# Fitting a nanobody around a loop phenylalanine

A phenylalanine stands out at this site, its ring carried on a loop just after two glutamates. It belongs to our target, the molybdopterin synthase sulfur carrier subunit from Bacillales. The structures here are predictions, and every verdict on binding is inferred from them without measurement.

Target sequence: MIKVLFFAGMQEAAGTSEMTWDRETVTVEEVRKHVQEVYPQLVQAGVVPVAVNEEFAGEEDPVQAGDTVAFIPPVSGG

Starting nanobody: QVQLQESGGGLVQAGGSLRLSCAASGRTDSIIDMGWFRQAPGKEREFVAAVNLYDGSPYNADSVKGRFTISRDNAKNTVSLQMNSLKPEDTAVYYCAALAINADEGELLVYWGQGTQVTVSS

Modelled complex:
């Protein structure tokens, strides 16, 4: 299980602070696409910075079962 | 609040080197990861490199591996990006970024610097 965390305006727009995805290994880019499929209202999921296990991550970085992926919208995005 | 100050950008010929620096001030005890993103004209901001401030572990995007090295300087709230073997496609505004955690709310936050221009001429 991959855990996905939403913060700030994304948490409000999704109506939840987290979701899970039952996958073994994917990329950060694939997590973004999956989040956009599940929550089409999260228009910013394609562009905001992502942290994997509390470290910044690039689009091609691996995400494995047991990892946590956080979507972190702008601090003053209101 | 966290403030980030970048320095070291400029114009350099292809194959050359530049060193960027970023100093964090303010509530720096909340910072858990620091690094660099870049944005070329007409493109989205992309991850370049970061260092975990807990254990000093560096991490680079594939596009810059072997060419760019991120490190912490003497103060743990300062990071530097050594950019070697620069190519015209490295031309971008480089932004320092800090990942912070709000202990009271458990919330992750990203703070951005104002950006520094790096231009690599052919």
């Amino acid at each position: 299980m991959i855990k996905v965390l939403f913060f700030a305006g994304m948490q409000e727009a999704a109506g939840t602070s987290e979701m899970t995805w039952d996958r073994e290994t994917v990329t950060v880019e694939e997590v973004r696409k999956h989040v956009q499929e599940v929550y089409p209202q999260l228009v910013q999921a394609g562009v905001v910075p992502v942290a994997v296990n509390e470290e910044f991550a690039g689009e091609e970085d691996p995400v494995q079962a047991g990892d946590t992926v956080a979507f972190i919208p702008p601090v003053s995005g209101g | 609040q966290v403030q980030l100050q970048e320095s070291g950008g400029g114009l350099v010929q292809a194959g050359g080197s530049l060193r960027l620096s970023c100093a964090a001030s303010g509530r720096t005890d909340s910072i858990i990861d620091m690094g660099w993103f870049r944005q070329a004209p007409g493109k989205e901001r992309e991850f370049v490199a970061a260092v975990n401030l807990y254990d000093g572990s560096p991490y680079n995007a594939d596009s810059v591996k072997g060419r760019f090295t991120i490190s912490r300087d003497n103060a743990k709230n300062t990071v530097s990006l050594q950019m070697n073997s620069l190519k015209p496609e490295d031309t971008a505004v480089y932004y320092c970024a800090a990942l912070a955690i709000n202990a009271d709310e458990g919330e992750l936050l990203v703070y951005w610097g104002q950006g520094t221009q790096v231009t690599v001429s052919s």

Numbering runs sequentially along each chain, without an antibody scheme. The ring is target Phe56, and binder Asp33, Phe37, Phe47, Ala50, Ala97, Leu99 and Val110 surround it. Each round changes binder residues in the template, the best design so far.

## Round 1: asparagine 52 to tyrosine, glutamate 107 to aspartate

Asn52 in CDR2 hydrogen-bonds to target Glu55, and Glu107 in CDR3 rests against target Phe7. The variant is inferior by the score, so the template stays. Asp107 still reaches the ring, but Tyr52 finds no stable partner, making the lost hydrogen bond a likely cause.

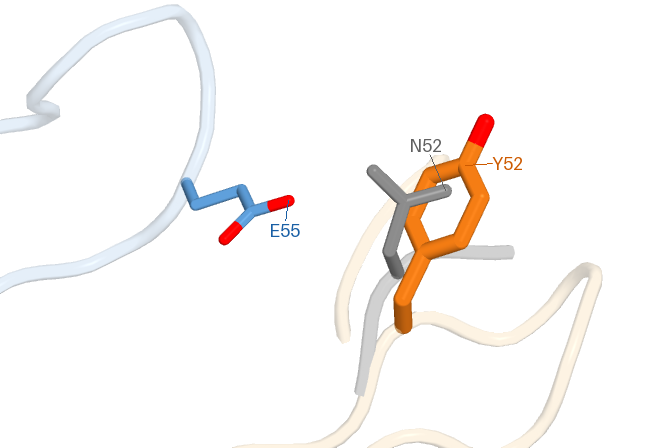
Asparagine 52 to tyrosine near target Glu55, with the old side chain gray, the new one orange and target residues blue. These views use one predicted model apiece and draw its polar contacts as dashes; the text follows the consensus of the predictions, so the two can differ.

## Round 2: alanine 50 to tyrosine, leucine 99 to asparagine

Ala50 in CDR2 touches target Phe56, while Leu99 in CDR3 lies against both Glu54 and Phe56. Predicted affinity is far lower, and the pair is dropped. No reliable pose emerges. Tyrosine may crowd the ring, while asparagine offers it less hydrophobic cover.

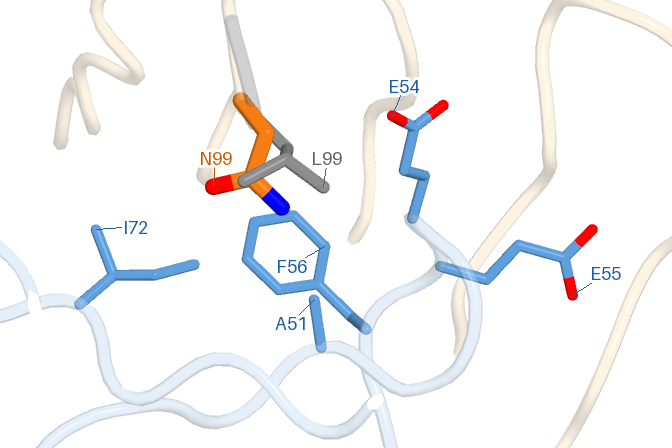
Leucine 99 to asparagine, overlaid on the template's pose, near target Glu54, Phe56 and Ile72.

## Round 3: asparagine 52 to lysine, alanine 97 to tryptophan

Asn52 bonds to target Glu55, and Ala97 in CDR3 meets target Phe56. These changes are computed to be strongly unfavorable and are discarded. The binder cannot be placed with confidence, perhaps because tryptophan overfills a space suited to a methyl group.

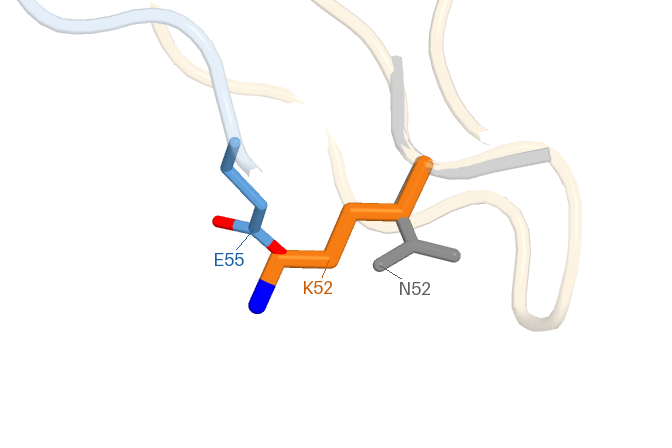
Asparagine 52 to lysine, overlaid on the template's pose, near target Glu55.

## Round 4: serine 57 to arginine, glycine 106 to aspartate

Ser57 in CDR2 has no consistent target contact, and Gly106 in CDR3 only grazes target Phe7. Predicted affinity is higher, and this becomes the template. Arg57 forms a salt bridge with target Glu55, Asp106 remains peripheral, and binder Ala50 slips off Phe56. The new charge pair probably explains the gain.

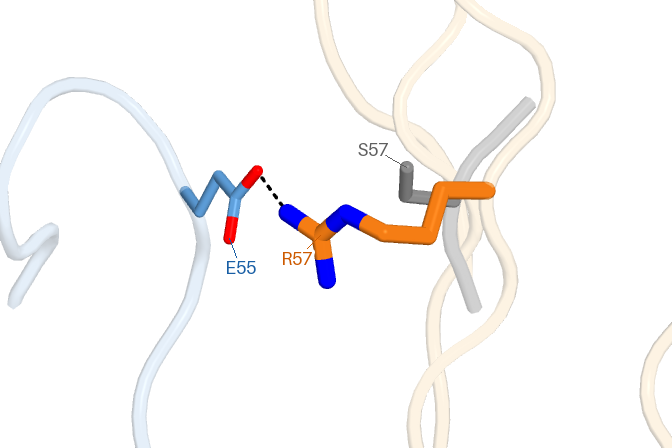
Serine 57 to arginine beside target Glu55.

## Round 5: aspartate 33 to serine, tyrosine 59 to lysine

Both residues now hydrogen-bond to the backbone of target Phe56 and lie against Glu55. Asp33, in CDR1, also packs against Phe56. The score is essentially unchanged, so the template stands. Lys59 in CDR2 retains its backbone bond and adds a salt bridge to target Asp61, while Ser33 loses its bond. A gain and a loss may cancel.

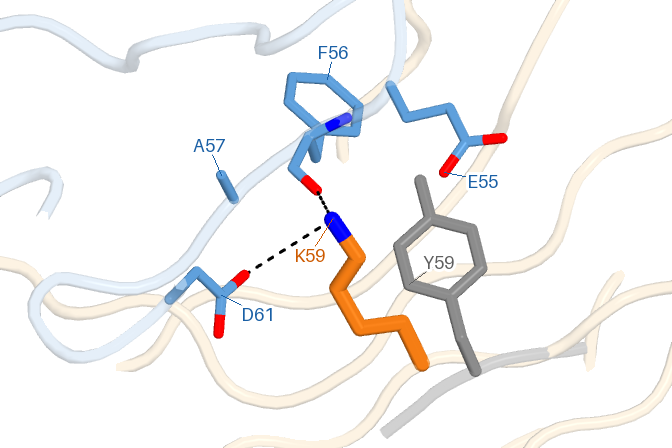
Tyrosine 59 to lysine near target Glu55, Phe56 and Asp61.

## Round 6: asparagine 52 to lysine, leucine 99 to tryptophan

Asn52 engages target Glu55, and Leu99 covers Glu54 and Phe56. By the score, the variant is far inferior and is set aside. Its pose is uncertain. Both replacements are larger, so crowding is plausible, even though lysine's charge complements glutamate.

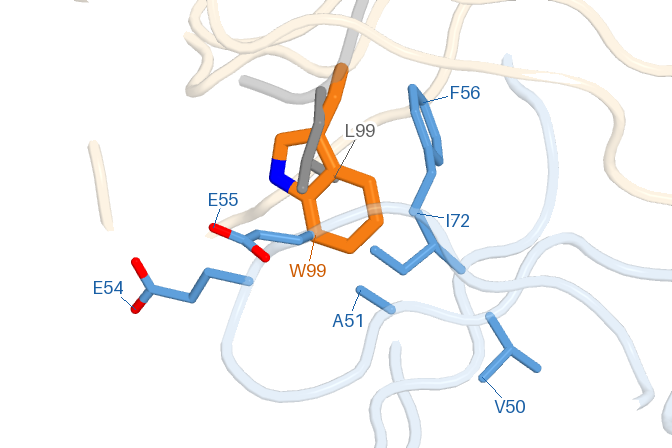
Leucine 99 to tryptophan among target Glu54, Phe56 and Ile72.

## Round 7: tyrosine 59 to lysine, glutamate 107 to methionine

Tyr59 contacts target Glu55 and the Phe56 backbone, and Glu107 leans on target Phe7. The pair is computed to be favorable and joins the template. Lys59 again combines the backbone bond with a bridge to target Asp61, and Met107 packs against Phe7. Binder Ala50 regains Phe56, and Leu99 reaches Glu55. Both changes may help, since methionine suits an aromatic neighbor and the pair makes the binder less negative toward an acidic site.

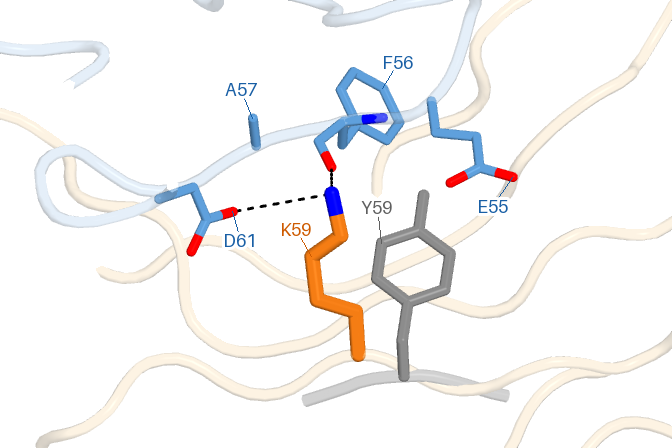
Tyrosine 59 to lysine with target Phe56, Ala57 and Asp61.

## Round 8: aspartate 33 to phenylalanine, leucine 99 to isoleucine

Asp33 bonds to the backbone of target Phe56, and Leu99 spans Glu54 through Phe56. Predicted affinity falls sharply, and neither change is kept. No dependable pose is found. Phenylalanine cannot supply that side-chain hydrogen bond, and isoleucine's earlier branch may fit poorly.

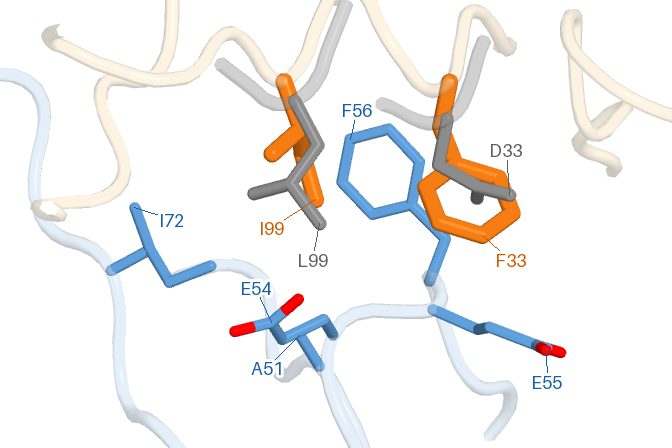
Aspartate 33 to phenylalanine and leucine 99 to isoleucine around target Glu54, Glu55 and Phe56.

## Round 9: glycine 35 to arginine, asparagine 52 to arginine

Gly35 in CDR1 brushes target Phe56, and Asn52 bonds to Glu55. The result is much inferior by the score, leaving the template in place. The complex has no trustworthy arrangement. Positive charge probably cannot compensate for two long side chains so near the ring.

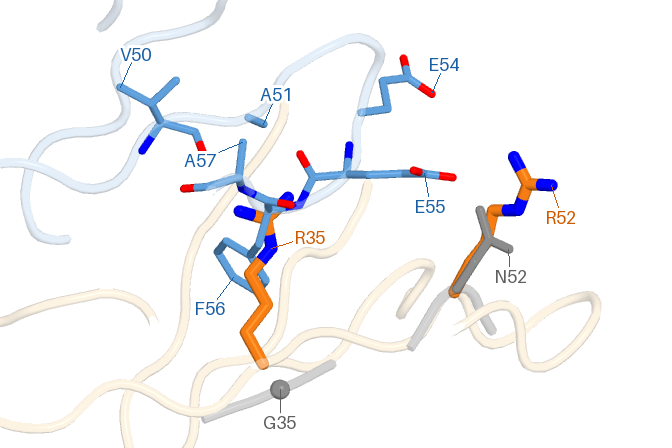
Glycine 35 to arginine and asparagine 52 to arginine, overlaid on the template's pose, near target Glu55 and Phe56.

## Round 10: alanine 97 to tyrosine, leucine 109 to glutamine

Ala97 touches target Phe56, and Leu109 in CDR3 now rests on target Val75. Computed to be highly unfavorable, the pair is dropped. The binder's position is unresolved. Tyrosine may obstruct the ring, and polar glutamine is a poorer match for valine.

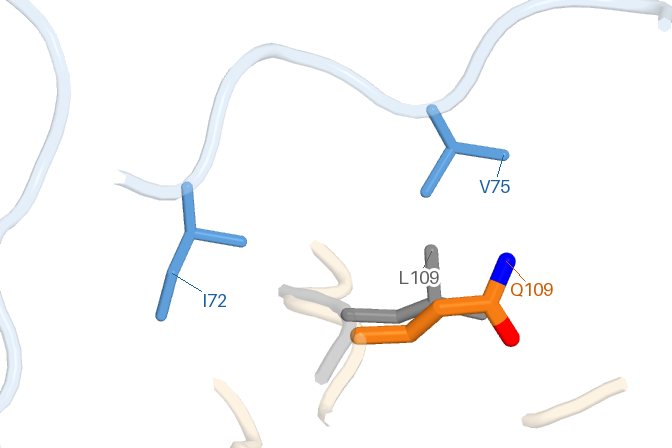
Leucine 109 to glutamine, overlaid on the template's pose, near target Ile72 and Val75.

## Round 11: methionine 34 to phenylalanine, alanine 97 to aspartate

Met34 in CDR1 skims target Phe56, which Ala97 contacts directly. Predicted affinity is much lower, so the template holds. Both new residues keep those contacts, but binder Trp112 leaves target Pro49, and binder Asp55 approaches the like-charged target Glu55. Burying a carboxylate against the ring is probably costly, though Phe34 could also disturb the binder's core.

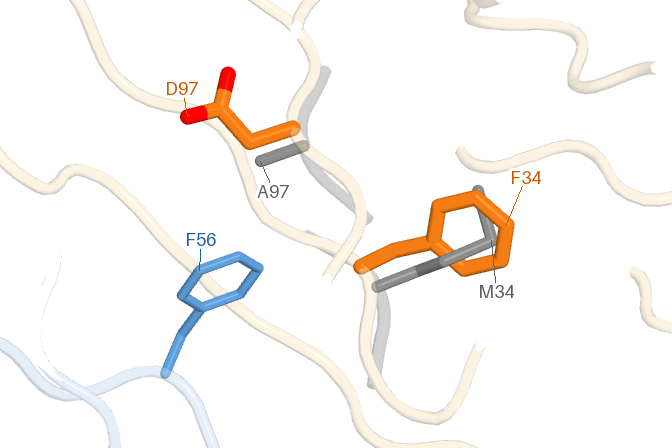
Methionine 34 to phenylalanine and alanine 97 to aspartate beside target Phe56.

## Round 12: aspartate 33 to serine, leucine 108 to arginine

Asp33 holds the backbone of target Phe56, and Leu108 in CDR3 packs against target Phe7 and Ile72. This variant is far inferior by the score and is discarded. Arg108 keeps both contacts and bridges to target Glu54. However, Ser33 loses the backbone bond, and framework contacts with target Val47 and Pro49 are lost. The bridge seems insufficient to offset these losses.

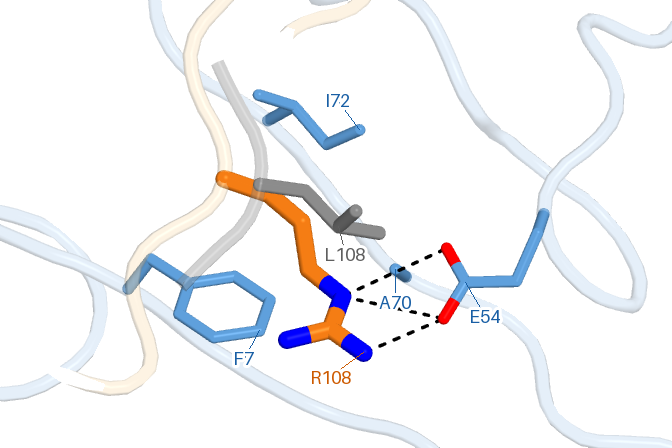
Leucine 108 to arginine among target Phe7, Glu54 and Ile72.

## Round 13: asparagine 52 to aspartate, leucine 108 to arginine

Asn52 bonds to target Glu55, while Leu108 sits on target Phe7 and Ile72. The combination is computed to be unfavorable and is not kept. Arg108 again pairs with target Glu54, but Asp52 trades a hydrogen bond for likely repulsion from Glu55. Arginine may also suit its hydrophobic neighbors less than leucine does.

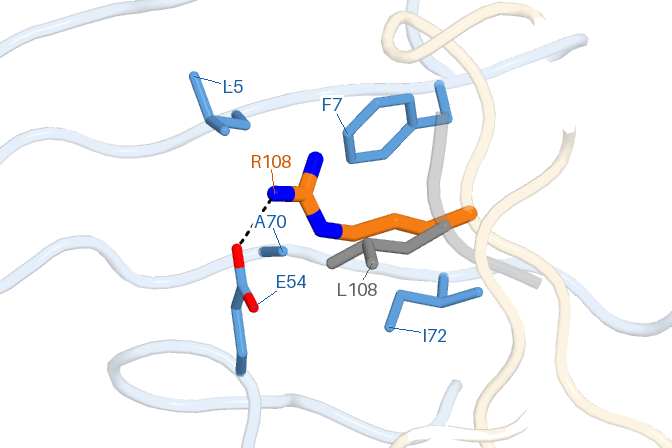
Leucine 108 to arginine near target Leu5, Phe7, Glu54 and Ile72.

## Round 14: asparagine 102 to aspartate, valine 110 to alanine

In CDR3, Asn102 has no lasting target contact, whereas Val110 touches target Pro49, Phe56 and Ile72. The variant is superior by the score and becomes the template. Asp102 stays out of contact. Ala110 keeps only Phe56 of those three, but its backbone hydrogen-bonds to that of target Val75, and binder Leu99 gains Ile72. The smaller side chain may let the backbones approach.

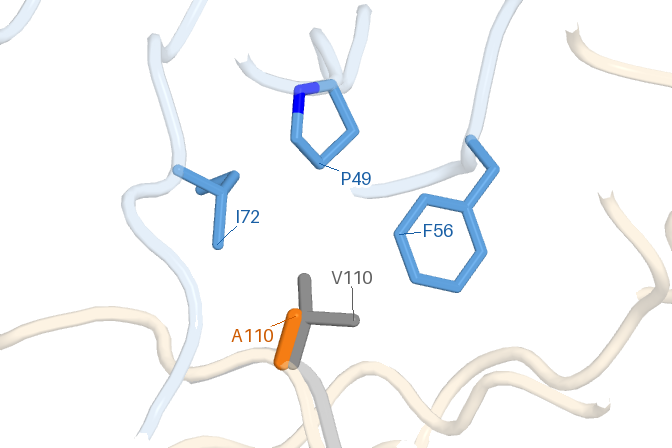
Valine 110 to alanine near target Pro49, Phe56 and Ile72.

## Round 15: isoleucine 32 to leucine, leucine 109 to isoleucine

Ile32 in CDR1 lies against target Glu54, and Leu109 against target Val75. Predicted affinity is about level, and the template is retained. Both isomers preserve their contacts. Binder Lys59 gains a bridge to target Glu55 while Ala110 loses its backbone bond, possibly an even trade.

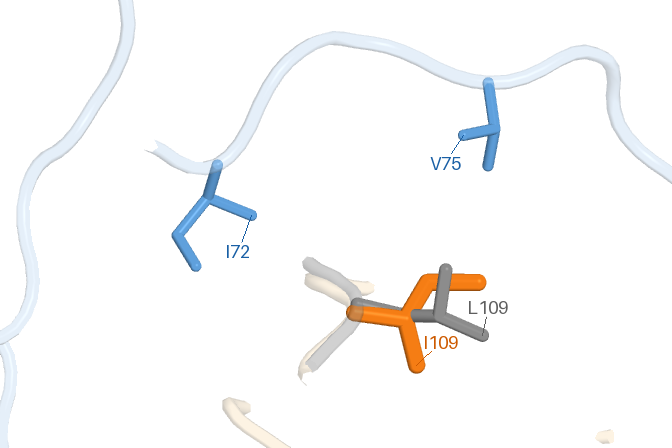
Leucine 109 to isoleucine beside target Ile72 and Val75.

## Round 16: leucine 99 to asparagine, leucine 108 to valine

Leu99 covers target Glu54, Glu55, Phe56 and Ile72, and Leu108 covers Phe7 and Ile72. The changes are computed to be very unfavorable and are dropped. Asn99 bonds to the Glu54 backbone and still touches Phe56, but leaves Ile72 and Glu55. Val108 no longer reaches Phe7. Lost hydrophobic packing likely outweighs the new bond.

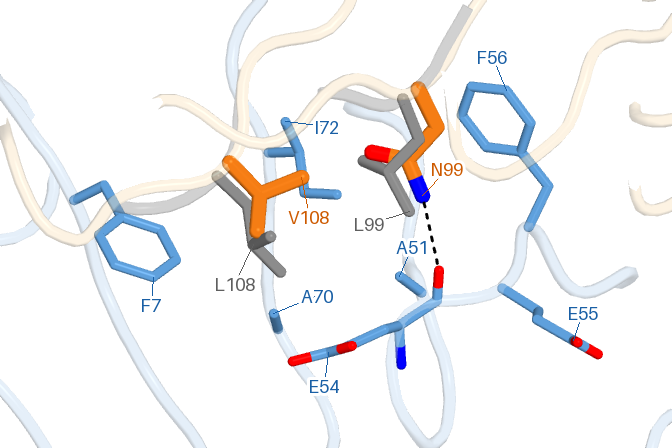
Leucine 99 to asparagine and leucine 108 to valine near target Phe7, Glu54, Phe56 and Ile72.

## Round 17: aspartate 33 to serine, asparagine 52 to serine

Asp33 bonds to the backbone of target Phe56 despite sitting near negative Glu55, Asn52's partner. Predicted affinity is lower, and the template stays. Ser52 keeps the Glu55 bond, but both Ser33 and Lys59 lose their holds on the Phe56 backbone. Lys59 also replaces Arg57 in bridging to Glu55. The missing backbone bonds probably account for the decline.

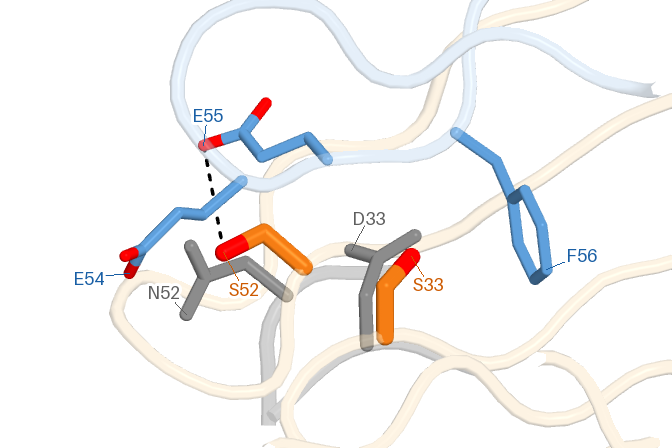
Aspartate 33 to serine and asparagine 52 to serine near target Glu54, Glu55 and Phe56.

## What this target wants

The best design comes from round 14 and carries Arg57, Lys59, Asp102, Asp106, Met107 and Ala110. It is far superior to the start by the score, with a confidently modelled interface.

Final nanobody: QVQLQESGGGLVQAGGSLRLSCAASGRTDSIIDMGWFRQAPGKEREFVAAVNLYDGRPKNADSVKGRFTISRDNAKNTVSLQMNSLKPEDTAVYYCAALAIDADEDMLLAYWGQGTQVTVSS

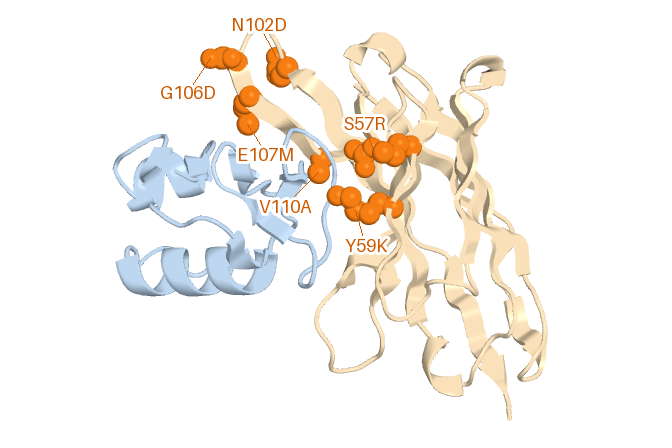
The final complex, with the target pale blue, the binder pale orange and side chains differing from the start as orange spheres.

Because changes come in pairs, individual credit remains an inference. The predictions favor enclosing target Phe56 with binder Phe37, Phe47 and Leu99, keeping positions 35, 50, 97 and 110 small. They favor hydrogen bonds from binder Asp33 and Lys59 to the Phe56 backbone, and from Asn52 to target Glu55.

At the acidic edge, they favor binder Arg57 and Lys59 opposite target Glu55 and Asp61. On the hydrophobic patch of target Phe7, Ile72 and Val75, they favor Met107, Leu108 and an aliphatic residue at 109, with Ala110 bonding backbone to backbone.

The predictions argue against bulk or buried charge around the ring, replacing Asn52 or Leu99, and giving up backbone bonds or hydrophobic packing to gain a salt bridge.